User: The target is LYR motif-containing protein 9 from Takifugu, possibly just one domain, and the binder is a nanobody.

Target: MSPLVGAELIQTPVQLYRYLLRCCRLLPTPAVQQHYRHAIRQSYNSHSDEDDPERIHMIIQRAIVDADWILDKYAKKK

Starting nanobody: QVQLVESGGGLVRPGGSLRLSCAASGSISSRASMGWYRQAPGKQRELVARILSVFPTEYADSVKGRFTISRDNAKNAVYLQMNSLKPEDTAVYYCNAYEAGIPPKDYWGQGTQVTVSS

Predicted structure:
């Protein structure tokens, strides 16, 4: 499992958004995918005014960790 | 070289409250995902709450509305406010920090006992 492939190349909120949507496709059911897709869109919209590069970097790094944790959690349900 | 230190556990009557604290020390990244798990005797360890940055906070169904997780990023600490405690909340509560990677890294605290008894 390599959801982290290409994660180190993420530098912008749009790149993060696309990466997180790709991660969603790995979730086990359409209901779970929809739940997290909605959360990704809401979070992207709520952070759309962030223009501090250090804050953007921190948000990206934490989002990658969160996504990896979520994927790992659902991989262990079976 | 990496340590999570829990505090705040104890004995409390049903309906009471406790606040658990977890401080991370050592080289744990401030970007690590942090949460609380618990394990009752004879049961598997279960997620209680996990605070996420760009996703909604996750809670076990059994604690929703009663427990609140929060995080102080400046102190690299996470807290669990536990209200309306019930006997079934009795368990050892563990702080967890998760760092993405290959392989991913999980860090666990020593645990703090919470006992809810009349």

Where is the site?

Model: It is mostly helical, centered on the target's R62 to K73 and the neighboring Y36 to S43. The binder's CDR2 loop supplies most contacts, with CDR1 and CDR3 alongside. Numbering is sequential along each chain, not by an antibody scheme. All structures here, and all verdicts on whether binding rises, falls or holds, are computed rather than measured.

User: What does S30G/S33N/L52F do to the binder?

Model: It gives a predicted gain and becomes the working design. In CDR1, G30 keeps the backbone hydrogen bond to target R62, while N33 reaches further than serine, bonding to target D66 and touching W69. In CDR2, F52 adds target W69 to leucine's contacts with D66 and I70. Aromatic packing and the new bond plausibly help, though neither is isolated.

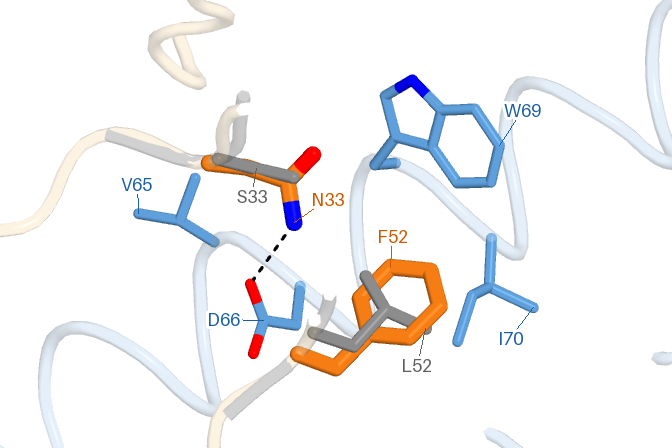
Binder L52F and S33N near target D66, W69 and I70, with old side chains gray, new ones orange and target residues blue. In every panel, a dashed line is a polar contact in that particular model; a bond that most other predictions lack is treated as absent in the text.

User: And F55I/Y98L?

Model: The calculation strongly disfavors it and cannot place the binder reliably. In the working design, F55 of CDR2 nestles among target L20, Y36, I40, A67 and I70, while Y98 of CDR3 lies against target W69 and hydrogen-bonds to D68. Smaller aliphatic side chains probably cover these surfaces poorly, and leucine has no hydroxyl.

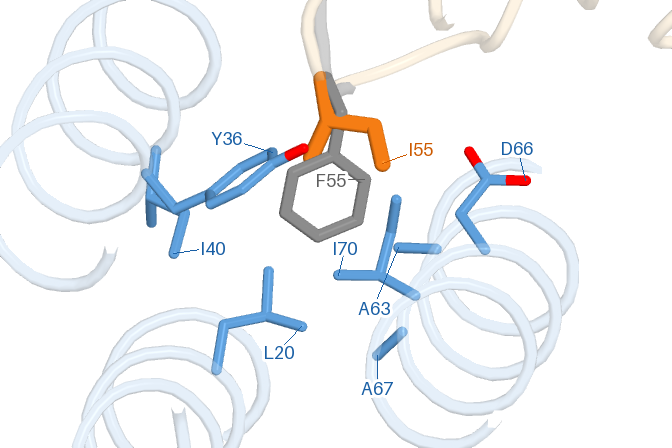
Binder F55I with target L20, Y36, I40 and I70.

User: How does F52R/P56I fare?

Model: It is a much poorer predicted binder, with no dependable binding geometry. Arginine puts a charge where F52 meets the target's hydrophobic W69 and I70. Losing P56, which rests against target A39, may also loosen CDR2.

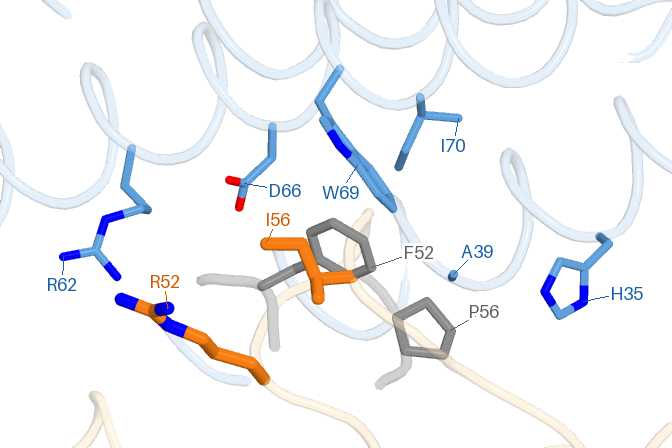
Binder F52R and P56I with target A39, D66, W69 and I70.

User: What about N33R/F55R/Y98I?

Model: This mutant underperforms badly in silico, and its placement is uncertain. The arginines might seem suited to target D66, but they replace N33's compact hydrogen-bonding group and F55's ring in a largely greasy pocket. Isoleucine also forfeits Y98's bond to target D68.

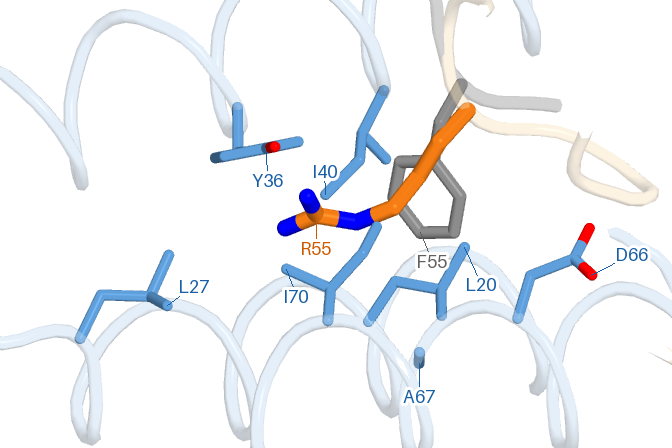
Binder F55R, overlaid on the working design's pose, with target Y36, I40, D66 and I70.

User: Does F52R/V54N/A100W change the picture?

Model: It brings a large predicted loss, with no trustworthy model of the complex. Besides losing the F52 ring, it makes V54 polar beside target A63. Tryptophan may also crowd the spot where CDR3's small A100 meets target P3 and D68.

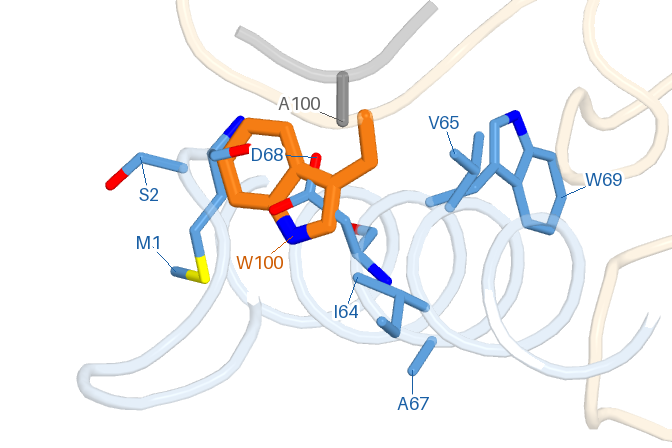
Binder A100W, overlaid on the working design's pose, with target V65, D68 and W69.

User: What happens with A32M/G101Y/I102Y?

Model: It outperforms the working design in silico and takes its place. In CDR3, Y101 makes a backbone hydrogen bond to target S2, which glycine only grazed. Y102 extends isoleucine's contact with S2 to target P3 and E8, hydrogen-bonding to the latter. M32 merely brushes target V65. Binder R31 gains a salt bridge to E8, although G30 loses its bond to target R62. A broader hold on the target's N-terminus is the likely benefit.

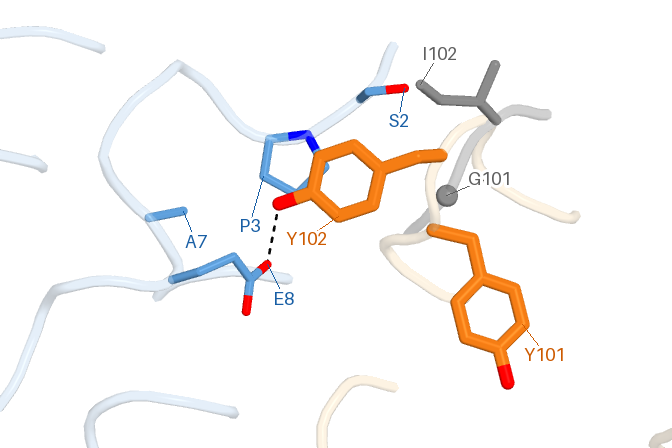
Binder I102Y and G101Y with target S2, P3 and E8.

User: And Y98V/A100L?

Model: The predicted loss is large, and the binder finds no convincing position. Y98 spans target V65, D68 and W69, hydrogen-bonding to D68 and the M1 backbone. Valine has neither that reach nor a hydroxyl, and leucine may be too bulky for A100's place beside target P3 and V65.

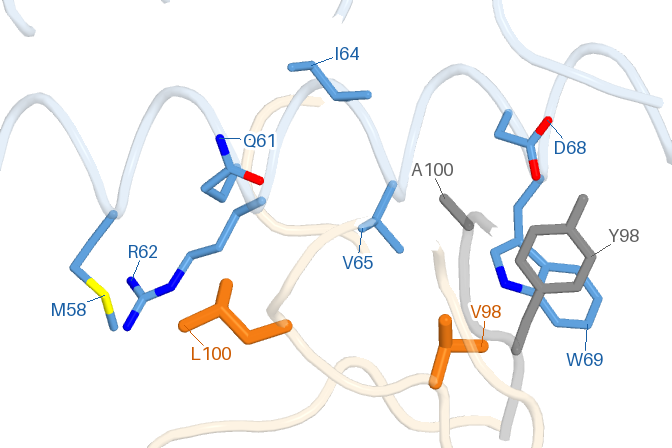
Binder Y98V and A100L with target V65, D68 and W69.

User: What does K105R/D106N do?

Model: It is favored by the calculation and becomes the working design. Neither CDR3 position touches the target steadily, before or after, and binder V54 loses a backbone bond to target D66, so contacts do not explain the result. Removing a negative charge could suit this acidic helix, but that is conjecture.

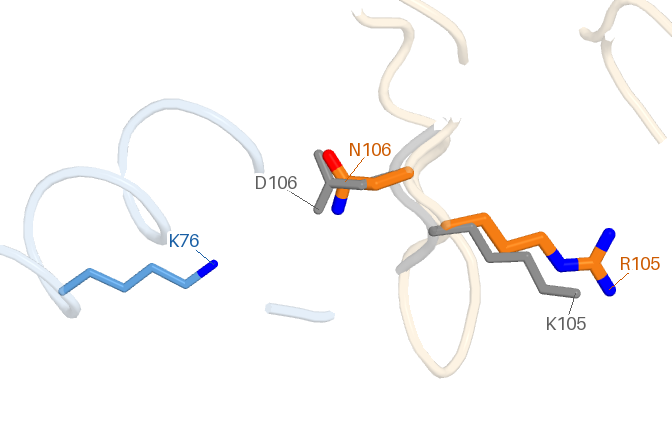
Binder D106N and K105R with target K76.

User: How about Y98R/Y101W?

Model: It is a far poorer predicted binder. R98 keeps the bond to the target's M1 backbone and forms salt bridges with D68 and D72, but gives up tyrosine's contact with V65. W101 loses the backbone bond to target S2, and binder R31's bridge to target E8 disappears. The new charge pairs apparently cannot make up for these losses.

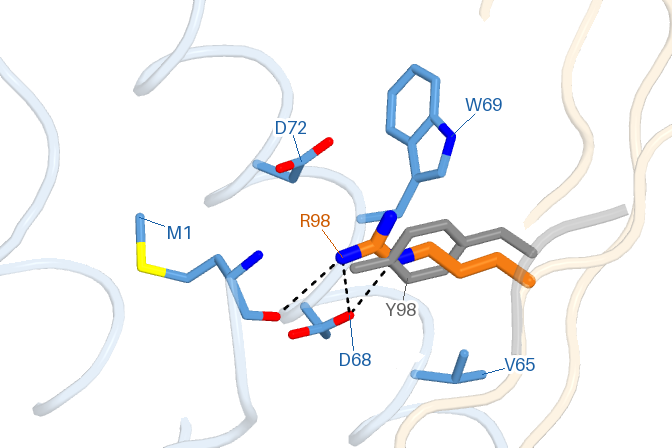
Binder Y98R with target M1, D68, W69 and D72.

User: What comes of F55I/E58L/P104F?

Model: It is heavily disfavored by the calculation, leaving the binding mode unresolved. Along with the F55 ring, it removes CDR2's E58, which hydrogen-bonds to target Y36 and pairs with K73; leucine can do neither. Phenylalanine may also reshape CDR3 where P104 meets target M1.

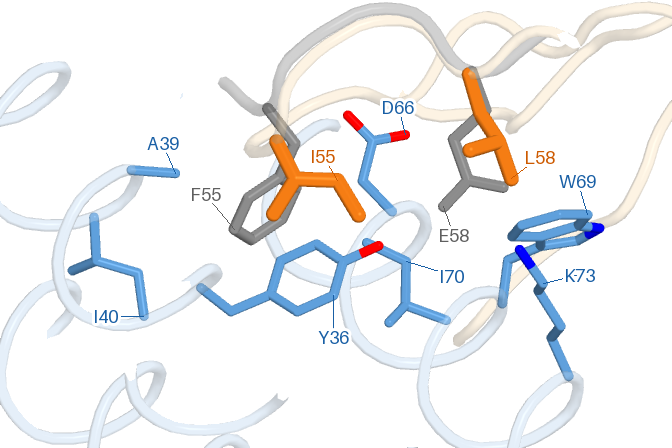
Binder F55I and E58L, overlaid on the working design's pose, with target Y36, I40 and K73.

User: And F55I/E58A/A100M?

Model: This mutant falls far behind in silico, and it docks differently. I55 leaves phenylalanine's pocket for target Y19, A67 and D68. A58 sits by target E8, away from Y36 and K73, and M100 contacts target V65 and W69 instead of P3 and V65. The shift suggests that F55 and E58 help set the binder's orientation.

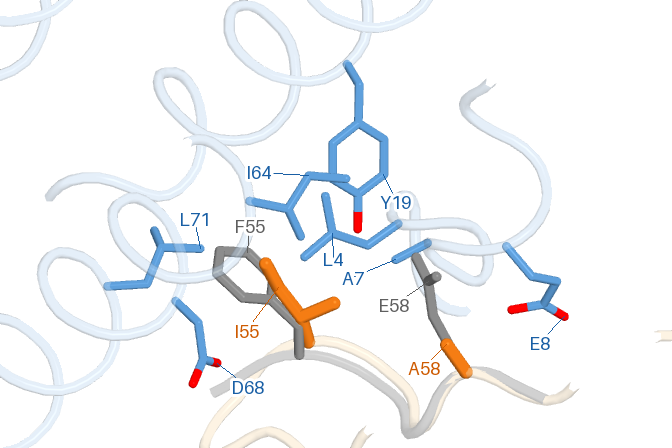
Binder F55I and E58A with target E8, Y19 and D68, the old binder overlaid on the new pose.

User: What is the result for F52V/F55R/Y98I?

Model: A steep predicted loss, without a credible docked structure. The rings that meet target W69 and I70 give way to short branched side chains or a charged one, probably stripping out the interface's hydrophobic core.

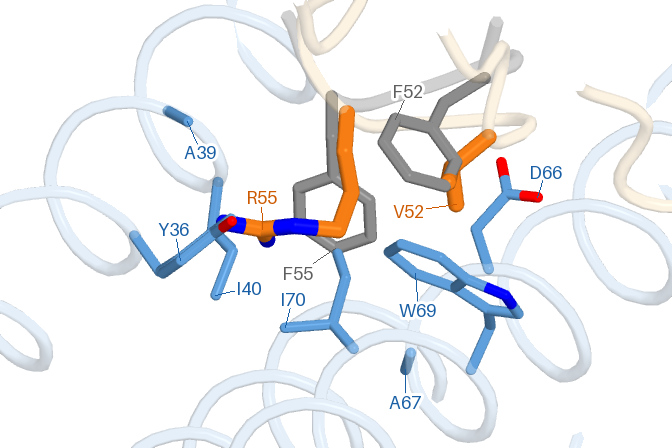
Binder F55R and F52V, overlaid on the working design's pose, with target Y36, W69 and I70.

User: And S53G/V54F/F55R?

Model: The calculation disfavors it sharply and settles on no reliable arrangement. S53 lies against target R62 and bonds to D66 through its backbone, which glycine may make too flexible. Phenylalanine could crowd V54's place at target A63, while arginine again puts charge in the F55 pocket.

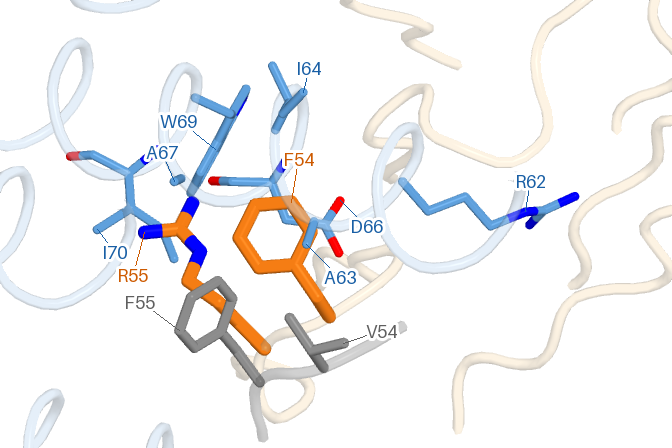
Binder F55R and V54F, overlaid on the working design's pose, with target A63, D66 and I70.

User: What if G30S/N33S/F52L restores those starting residues?

Model: That underperforms by a wide margin in silico. Position 30 has little contact either way, but S33 loses the hydrogen bond to target D66, and L52 retains D66 while letting go of W69 and I70. Binder R31 also loses its bridge to target E8. This supports the trio's value as a group, with N33 and F52 the likelier contributors.

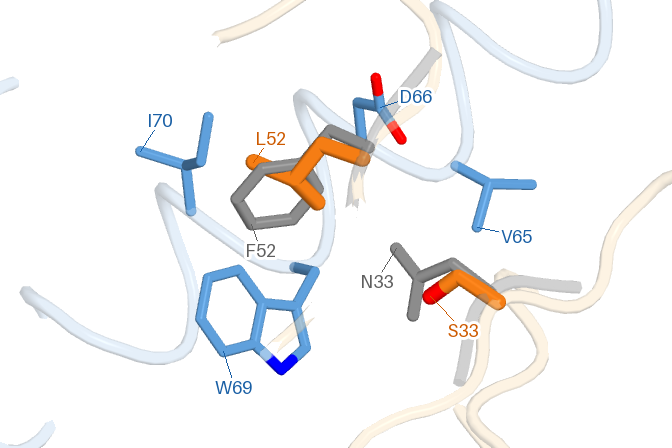
Binder F52L and N33S with target V65, D66, W69 and I70.

User: How does R31W/F52W do?

Model: It is a much weaker predicted binder whose position remains unclear. Tryptophan cannot reproduce R31's salt bridge to target E8 and may lose its hydrogen bond to Q61. At binder position 52, the larger ring may not fit against target W69 and I70.

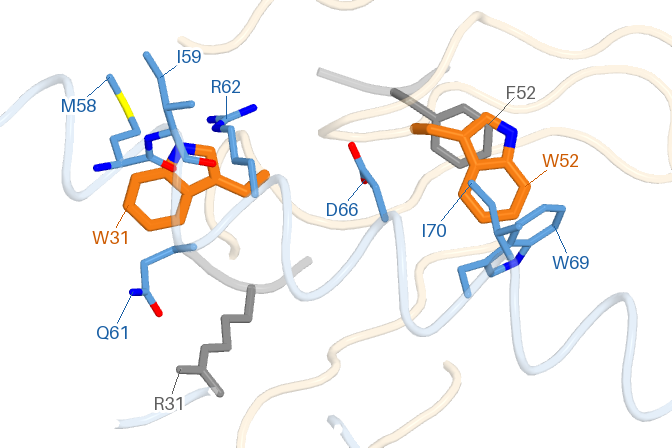
Binder R31W and F52W, overlaid on the working design's pose, with target Q61, W69 and I70.

User: What about E58D/Y98F/Y102M?

Model: These replacements produce a large predicted loss. D58 keeps the salt bridge to target K73 but loses the bond to Y36. F98 preserves the ring contacts without the bonds to target M1 and D68. M102 only skims target S2, losing P3 and E8. Side-chain length and hydroxyls seem to matter, though their shares cannot be separated.

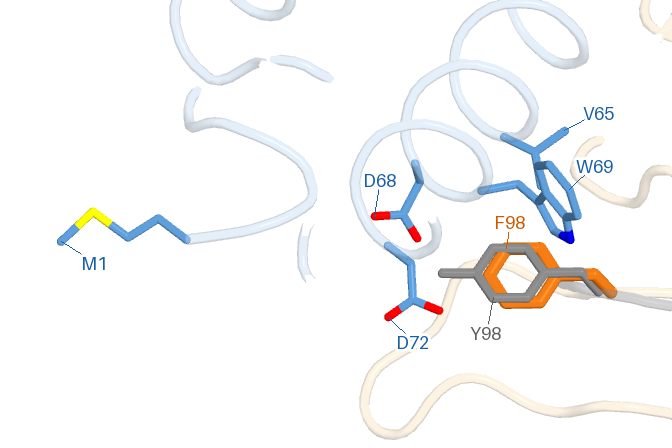
Binder Y98F with target M1, V65, D68 and W69.

User: And N33M/F52R/E99Y?

Model: It does far worse in silico, with no well-defined complex. Methionine gives up N33's hydrogen bond to target D66, and arginine again replaces the ring beside W69 and I70. Binder E99 hardly contacts target V65, so its role is unclear.

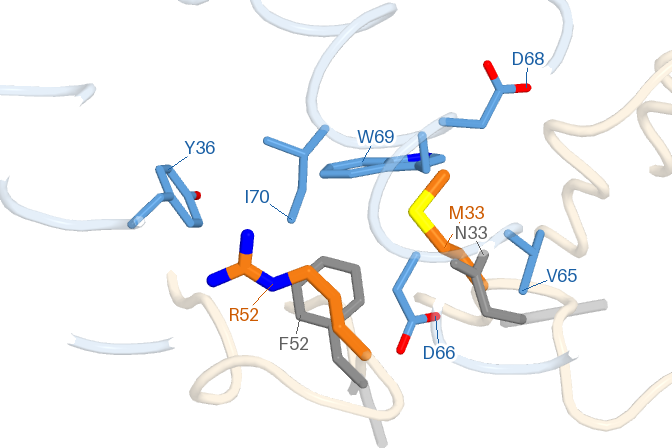
Binder F52R and N33M, overlaid on the working design's pose, with target D66, W69 and I70.

User: Which design is best overall?

Model: The one carrying S30G/A32M/S33N/L52F/G101Y/I102Y/K105R/D106N. It is a far better predicted binder than the start, with a confidently modelled interface.

Final nanobody: QVQLVESGGGLVRPGGSLRLSCAASGSISGRMNMGWYRQAPGKQRELVARIFSVFPTEYADSVKGRFTISRDNAKNAVYLQMNSLKPEDTAVYYCNAYEAYYPPRNYWGQGTQVTVSS

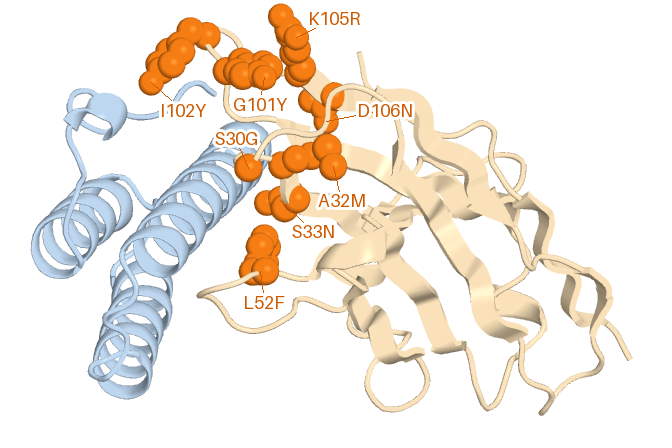
The final complex, with the target pale blue, the binder pale orange and side chains differing from the start as orange spheres.

User: What does this target want from a binder?

Model: The predictions favor an aromatic core: binder F52 against target W69 and I70, F55 among target Y36, I40, A67 and I70, and Y98 across target V65 and W69, with its hydroxyl available for D68. Around it they favor polar partners of suitable reach: N33 for target D66, E58 for target Y36 and K73, and R31 and Y102 for target E8. Compact V54, P56 and A100 complete the fit.

They disfavor mutants that swap the core rings for aliphatic or charged side chains, remove those polar partners, or add bulk at binder positions 54 and 100. Because replacements come in groups, these preferences are inferences for any individual position.